# A nanobody against bacterial ribonuclease HI

The target is bacterial ribonuclease HI: MYQMYSDGGARGNPGRAATGIIIKDQTGKTLYRLSKYLGIATNNQAEYAALIQGLKFLTQKGIKIVACYLDSELVVRQLNGLYRIKDQKIKEKYQQLSLLISKFKKVTFKHIYRENNVEADKLVNQTLDKVDPVRN

The starting nanobody, numbered sequentially along its chain: EVQLVESGGGLVQTGGSLRLSCTASGSLSSFAVIGWYRQVPGTQYELVAGIFANIGNIYEDSVKGRFTISRDNAKNTLYLQMNSLKPEDTGMYYCAGLLRTVMKYSWGQGTQVTVSS

This is the structural model for those sequences.
């Protein structure tokens, strides 16, 4: 089963936000590192954006079975349908994500502690560092 | 494993109506998302209408105001009322849902909807 570690974060909530994604093969070997600057977003919006980005990439690679790990317990519970979503932008992302999940044979979502998601978190911070506003 | 069986498809003239049914072999509350998807030949599946447990009812823009999704939990049955049908609504319609416990989609076999001019 392929593994996807994702993180989305903002500096401020809302604030400058980015995604970080680590994709590993069935043996735990890192195959891909993905990231993206999102502009201004909330932490939860960034977490959903990271999942969407990673799953889209996996569909393009023809991968049908993946285990997803993220350090937001709230988002995991929302994805499993246990918590109500009221934020309109999160509703839109959840709809996108649900359609993406339907293209897979199996997708799982598991909460992990932040200390076990360091590689994805590092990509988020690296991406935010690169877009420092001192540029013209 | 929950099985989904669709019925109610058929041939109808433009402007007509159809009611699709999807009976589940278990409780509809097992699904985080359950809804109707359609496949236009040569394309991917698209969500037509869905009941999302933590959001509510969601409709594709092209069917808003014409289609209504509903369910009867006692009968484990999902419905799609399709009114003011157009030729563009022609396609294979699938009942499908995301099971909470295993986070896996379950798909029905599909029912054909054909809207003639």
């Amino acid at each position: 089963m392929y593994q996807m570690y994702s993180d989305g974060g903002a500096r401020g909530n809302p604030g400058r936000a980015a995604t970080g994604i680590i994709i590993k093969d069935q043996t735990g070997k890192t195959l891909y590192r993905l990231s993206k600057y999102l502009g201004i977003a909330t932490n939860n919006q960034a977490e959903y954006a990271a999942l969407i980005q990673g799953l889209k990439f996996l569909t393009q690679k023809g991968i049908k079975i993946v285990a997803c790990y993220l350090d937001s317990e709230l988002v995991v519970r929302q994805l499993n349908g246990l918590y109500r979503i009221k934020d309109q932008k999160i509703k839109e992302k959840y709809q996108q994500l649900s359609l993406l999940i339907s293209k897979f044979k199996k997708v799982t979502f598991k909460h992990i502690y932040r200390e076990n998601n360091v590689e994805a978190d590092k990509l988020v911070n690296q991406t935010l560092d690169k877009v420092d506003p001192v540029r013209n | 494993e929950v099985q989904l069986v669709e019925s109610g498809g058929g041939l109808v003239q433009t402007g007509g109506s159809l009611r699709l049914s999807c009976t589940a072999s278990g409780s509809l509350s097992s699904f985080a998302v359950i809804g109707w998807y359609r496949q236009v030949p040569g394309t991917q599946y698209e969500l037509v209408a869905g009941i999302f447990a933590n959001i509510g009812n969601i409709y594709e823009d092209s069917v808003k105001g014409r289609f209504t999704i509903s369910r009867d939990n006692a009968k484990n049955t999902l419905y799609l009322q399709m009114n003011s049908l157009k030729p563009e609504d022609t396609g294979m319609y699938y009942c499908a849902g995301l099971l909470r416990t295993v986070m896996k989609y379950s798909w029905g076999q599909g029912t054909q909807v054909t809207v003639s001019s």

Nothing here comes from a binding experiment; every structure and effect is a prediction.

## The CDR loops

Round 1 introduces p.Ala32Asn in CDR1, which is predicted to leave affinity about the same. Binder Ala32 only grazes target Asn80, Gly81 and Tyr94, whereas asparagine hydrogen-bonds to the backbone of Leu79 and rests against Asn80. Binder Val33 meanwhile loses contact with target Tyr94, perhaps cancelling the benefit. The starting design remains the running best.

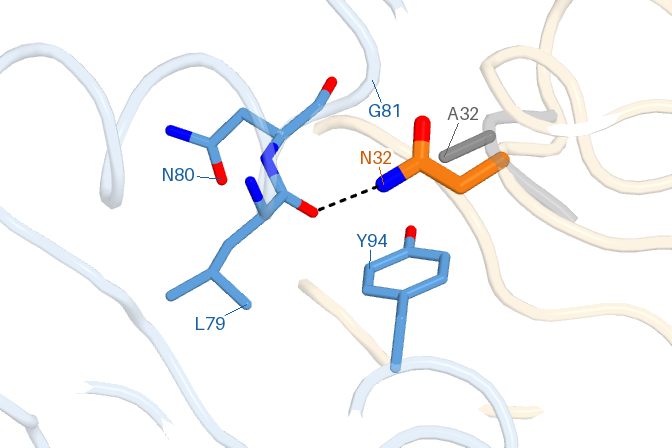
The p.Ala32Asn site beside target Leu79, Asn80, Gly81 and Tyr94, with the old side chain gray, the new one orange and target residues blue. Here and below, any dashes link polar atoms that lie close in one sampled model; the text counts only contacts that most of the models share.

In round 2, p.Phe52Tyr in CDR2 makes no clear difference to the predicted stability of the complex. Either ring lies against Tyr94 and Gln95 on a target helix, and the added hydroxyl finds no hydrogen-bond partner there. Phenylalanine stays.

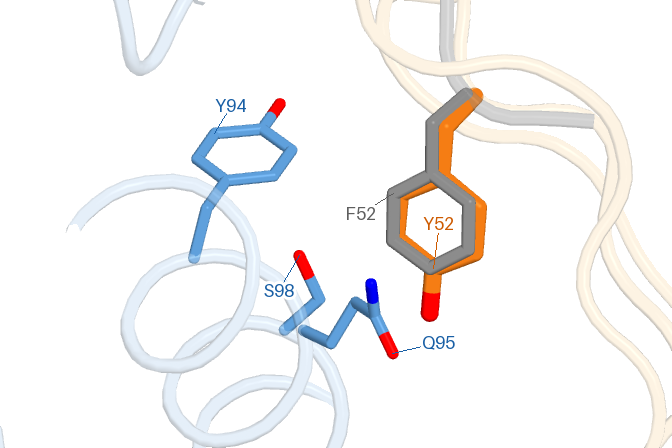
The p.Phe52Tyr site with target Tyr94, Gln95 and Ser98.

Round 3 tries p.Tyr105Met in CDR3, and it is expected to reduce affinity. Binder Tyr105 hydrogen-bonds to the backbone of target Ser98 and covers Ile101 and Ser102. Methionine has neither the flat ring nor the hydroxyl, a plausible reason for the loss, although the variant cannot be placed reliably on the target.

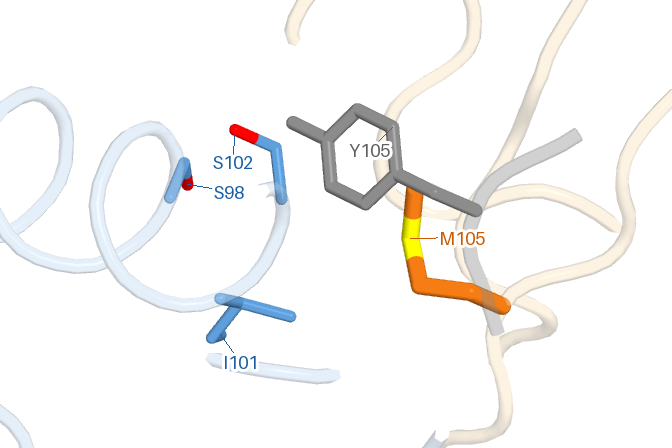
The p.Tyr105Met site with target Ser98, Ile101 and Ser102.

The CDR2 mutation of round 4, p.Ile55Arg, is predicted to destabilize the complex greatly. Binder Ile55 nestles among target Ile85, Lys91 and Tyr94. The arginine variant's position is uncertain, but a long, positively charged side chain seems ill suited to a largely nonpolar niche bordered by lysine.

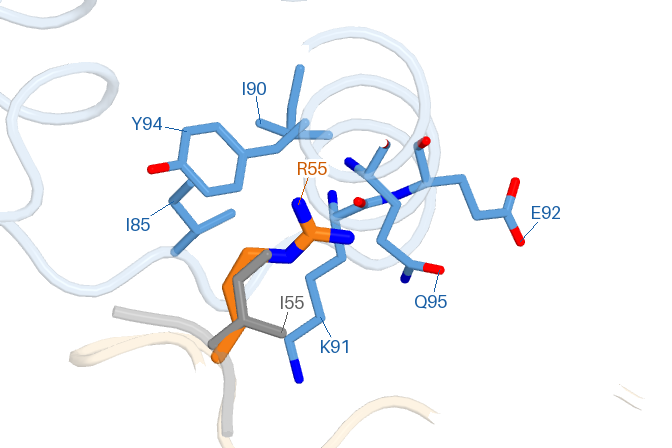
The p.Ile55Arg variant laid onto the earlier design's pose, near target Ile85, Lys91 and Tyr94.

Round 5 pairs p.Ile55Leu with p.Met103Tyr, and together they are expected to reduce affinity. Leucine changes the branching of the side chain facing target Ile85, Lys91 and Tyr94. In CDR3, a rigid ring replaces the flexible methionine that touches target Asn80 and Phe109. No dependable binding geometry emerges, and either mutation could be responsible, so the starting design is still the running best.

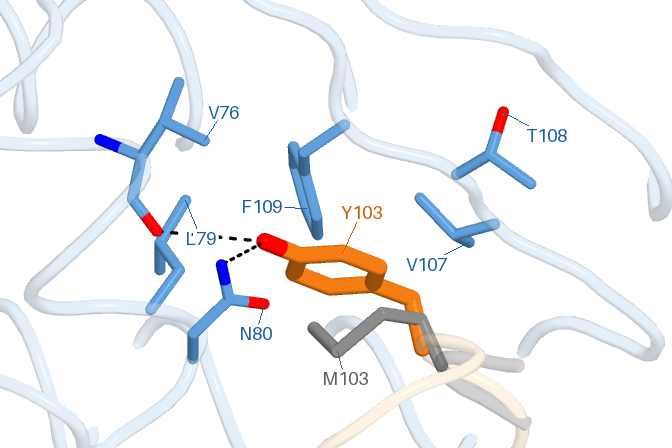
The p.Met103Tyr site with target Leu79, Asn80, Val107 and Phe109.

## The target's Gly81–Ile85 loop and its surroundings

Round 6 combines p.Ala32Asn with p.Ile58Val in CDR2, a pair predicted to stabilize the complex. Binder Asn32 again bonds to the backbone of target Leu79 and touches Asn80, while the smaller Val58 keeps isoleucine's contact with target Gln95. Nearby, binder Asn54 trades target Gly81 for Tyr94, binder Ile55 lets go of target Ile85, and binder Val33 leaves target Tyr94.

Since Asn32 alone changed little, the gain may come from Val58 or from the combination; the contacts do not settle it. Both mutations enter the running best.

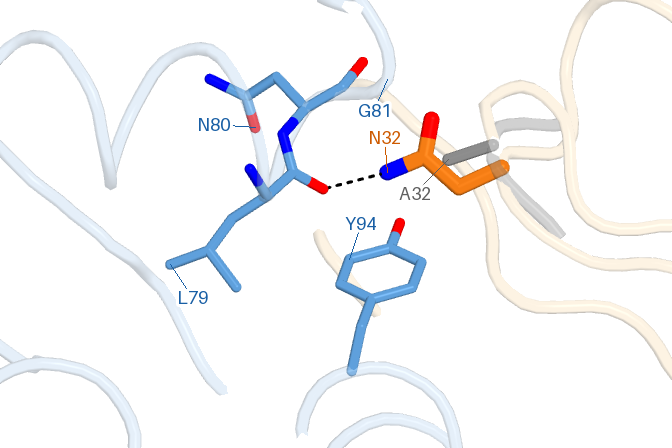
The p.Ala32Asn site with target Leu79, Asn80, Gly81 and Tyr94.

With p.Asn54Val in CDR2, round 7 is expected to enhance affinity. Binder Asn54 hydrogen-bonds to the backbone of target Gln78 and Tyr83 and touches Arg84, Ile85 and Tyr94. Valine gives up those side-chain bonds but adds packing against Gly81 and Tyr83, and the backbone-to-backbone bond with Ile85 survives. Burying an amide means stripping away its water, so a compact nonpolar group may simply be the cheaper fit. Val54 is carried forward.

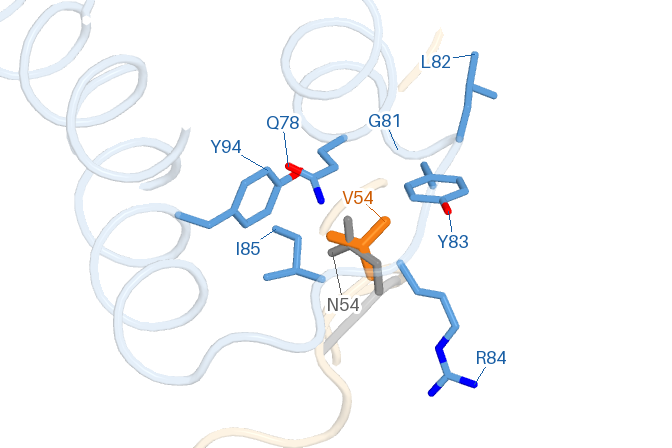
The p.Asn54Val site with target Gln78, Gly81, Tyr83, Arg84, Ile85 and Tyr94.

## CDR3 and the target's Ser98–Ser102 stretch

Round 8 brings p.Leu98Ser and p.Tyr105Arg, jointly predicted to destabilize the complex severely. In the running best, binder Leu98 leans on target Ile101, and binder Tyr105 spans target Ser98, Ile101 and Ser102 while bonding to the Ser98 backbone. The variant has no trustworthy pose. Polar replacements probably cover Ile101 poorly, but their separate effects are unknown.

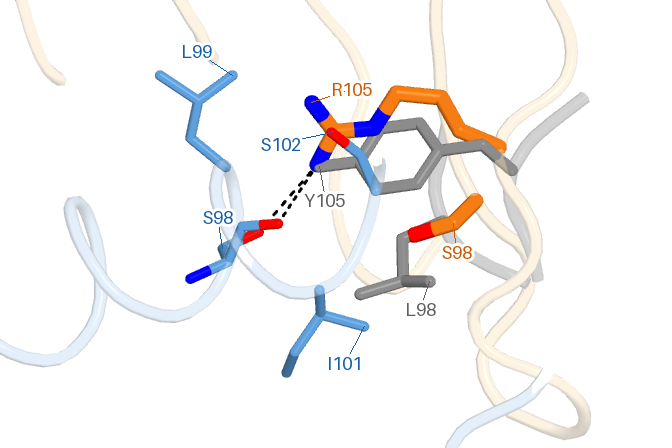
The p.Tyr105Arg and p.Leu98Ser sites with target Ser98, Leu99, Ile101 and Ser102.

In round 9, p.Tyr105Thr is expected to reduce affinity sharply. Threonine has a hydroxyl but apparently lacks the reach to replace tyrosine, and it makes no lasting contact with the target. The rest of CDR3 adjusts: binder Val102 takes over target Phe109 from binder Met103, and binder Lys104 meets target Ser102. These new contacts evidently do not compensate, and Tyr105 stays.

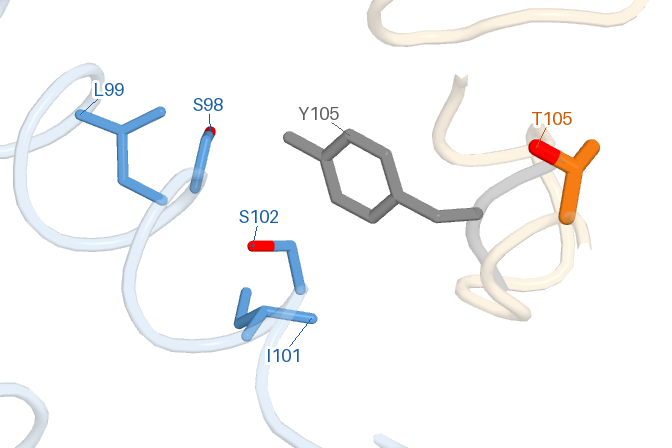
The p.Tyr105Thr site with target Ser98, Leu99, Ile101 and Ser102.

## Binder positions 32 and 52

A large predicted destabilization follows p.Asn32Tyr in round 10. Binder Asn32 bonds to the backbone of target Leu79, whereas the tyrosine variant cannot be positioned with confidence. Since both alanine and asparagine are accommodated here, the ring may just be too bulky.

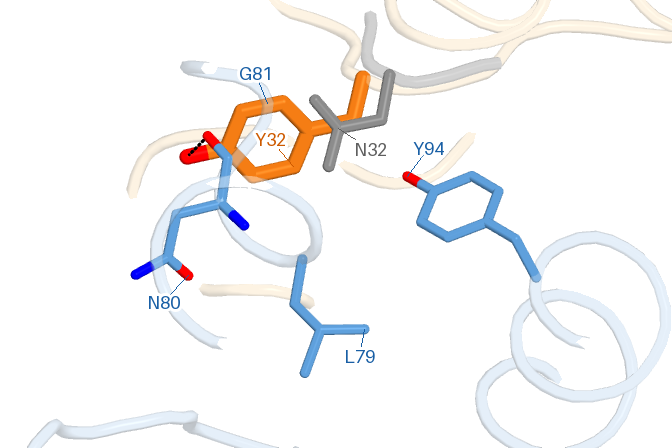
The p.Asn32Tyr site with target Leu79, Asn80, Gly81 and Tyr94.

Round 11 tests p.Phe52Arg, which is expected to reduce affinity substantially. Binder Phe52 offers a broad nonpolar face to target Tyr94 and Gln95, and a flexible, charged side chain is probably a poor substitute. The modelled arrangement is too uncertain to show where arginine goes, and the round 7 design remains the running best.

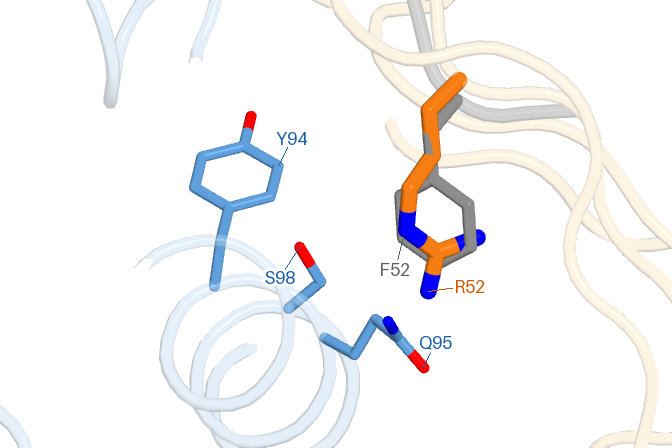
The p.Phe52Arg variant laid onto the earlier design's pose, near target Tyr94, Gln95 and Ser98.

Round 12 returns to p.Phe52Tyr, now predicted to stabilize the complex. The ring contacts target Tyr94 and Gln95 just as phenylalanine does, so the contacts leave the gain unexplained. The same mutation was neutral in round 2, before the binder acquired Asn32, Val54 and Val58, which suggests that its value depends on those surroundings. Tyr52 joins the running best.

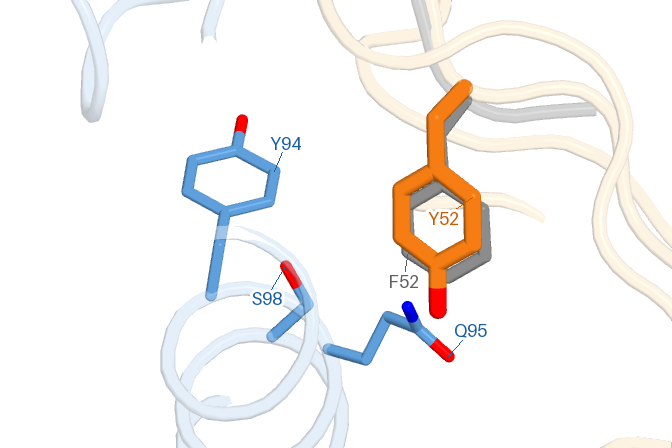
The p.Phe52Tyr site with target Tyr94, Gln95 and Ser98.

## Along the target helix and beside Asn80

In round 13, p.Tyr105Ser is expected to reduce affinity greatly. Tyrosine's bond to the target Ser98 backbone and its packing against Ser98 and Ser102 give way to a bond from serine to the backbone of target Phe104. Elsewhere, binder Leu98 reaches target Ser102, binder Val102 reaches target Lys106, and binder Arg100 exchanges contact with target Asn80 for a bond to the Gly81 backbone. As with threonine, rearranged contacts seem unable to replace the tyrosine.

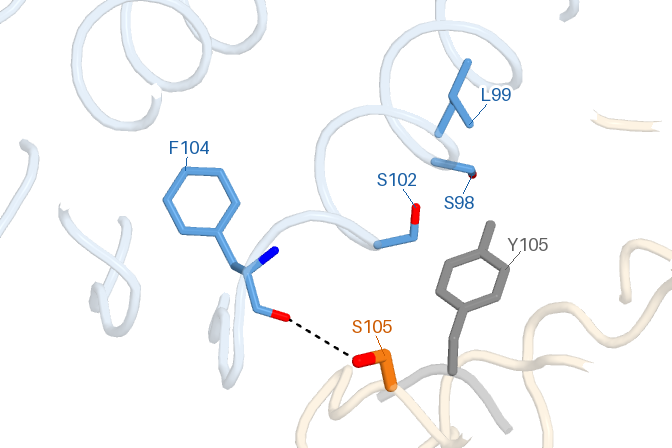
The p.Tyr105Ser site with target Ser98, Leu99, Ser102 and Phe104.

Round 14 couples p.Tyr52Ser with p.Val58Ile, and the pair is predicted to destabilize the complex markedly. Serine only brushes target Tyr94, and the restored isoleucine hardly reaches Gln95. Binder Val54 also loses target Tyr83, and binder Arg100 loses target Asn80. Removing the ring is a plausible cause, but the two mutations cannot be disentangled here, and neither is kept.

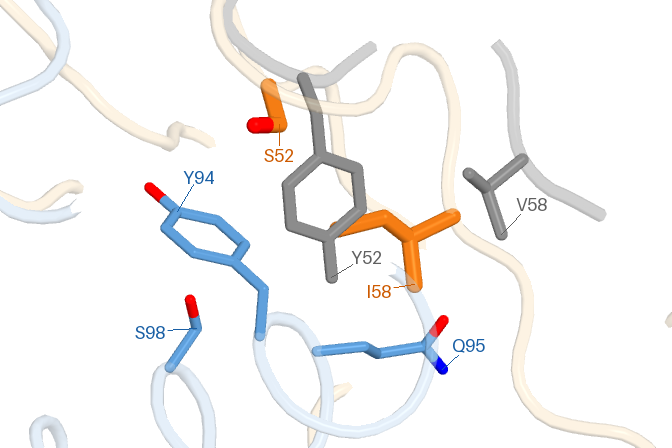
The p.Tyr52Ser and p.Val58Ile sites with target Tyr94, Gln95 and Ser98.

For round 15, p.Tyr52Phe and p.Tyr105Trp together are expected to reduce affinity steeply. Binder Phe52 still lies against target Tyr94 and Gln95. Tryptophan preserves the bond to the target Ser98 backbone and the packing on Ser98 and Ser102, even adding Leu99 and Ile101, though binder Arg100 slips off target Asn80. These contacts do not account for so large a loss. Because the pair also undoes round 12, tryptophan cannot be blamed alone.

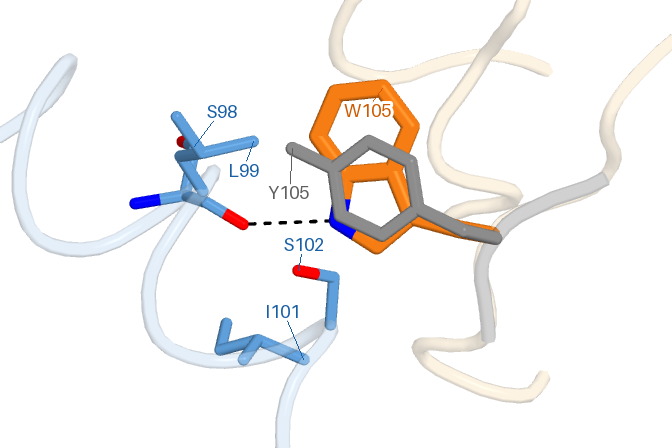
The p.Tyr105Trp site with target Ser98, Leu99, Ile101 and Ser102.

Round 16 makes p.Arg100Ser in CDR3, which is predicted to destabilize the complex. Binder Arg100 rests against target Asn80, while serine holds no consistent contact. Arginine makes no salt bridge here, so its length may matter more than its charge. It is retained.

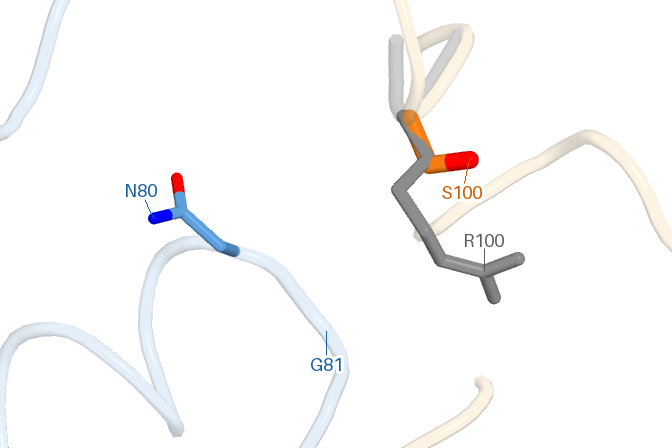
The p.Arg100Ser site with target Asn80 and Gly81.

In round 17, p.Tyr105Phe is expected to reduce affinity dramatically. The ring still touches target Ser102 and now Ile101, but both the packing on Ser98 and the bond to its backbone are gone. Only a hydroxyl has been removed, which suggests that this group anchors the ring on the helix.

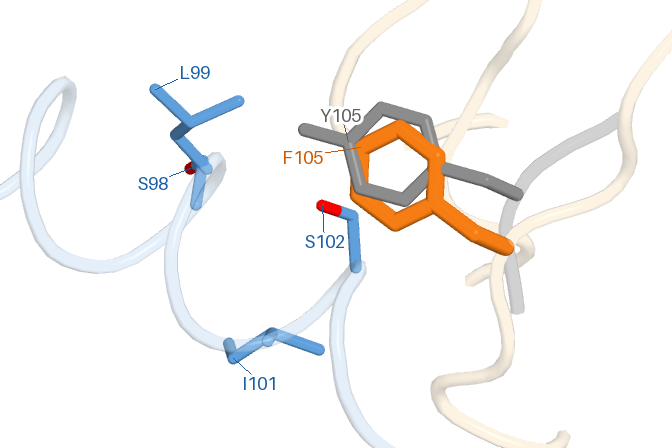
The p.Tyr105Phe site with target Ser98, Leu99, Ile101 and Ser102.

## What this target wants from a binder

The best design overall comes from round 12 and carries p.Ala32Asn, p.Phe52Tyr, p.Asn54Val and p.Ile58Val. It is predicted to form a much more stable complex than the starting nanobody, with a confidently modelled interface.

Its sequence is: EVQLVESGGGLVQTGGSLRLSCTASGSLSSFNVIGWYRQVPGTQYELVAGIYAVIGNVYEDSVKGRFTISRDNAKNTLYLQMNSLKPEDTGMYYCAGLLRTVMKYSWGQGTQVTVSS

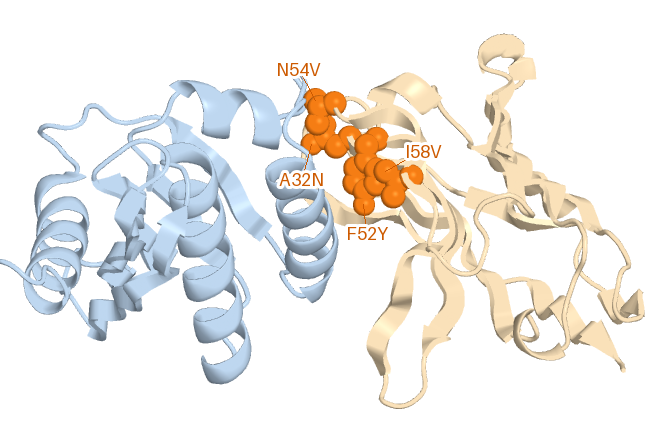
The whole final complex, with the target pale blue, the binder pale orange and side chains that differ from the start as orange spheres.

The predictions favor an aromatic ring at binder position 52 against target Tyr94 and Gln95, preferably tyrosine in the final setting. Beside it they favor compact nonpolar side chains: binder Val54 against the target's Gly81–Ile85 loop, and binder Ile55 among target Ile85, Lys91 and Tyr94. Binder Asn32, bonding to the target Leu79 backbone, and binder Val58, touching target Gln95, are favored as a pair.

In CDR3, the predictions favor tyrosine at position 105, supplying both a ring and a bond to the target Ser98 backbone, and the long Arg100 against target Asn80. Binder Leu98 on target Ile101, binder Met103 on target Phe109 and framework Tyr37 on target Leu99 complete the interface, though none is tested alone.

The changes to avoid, on these predictions, are arginine at binder position 52 or 55, a bulky ring at 32, serine at 100 and replacement of Tyr105, even by phenylalanine.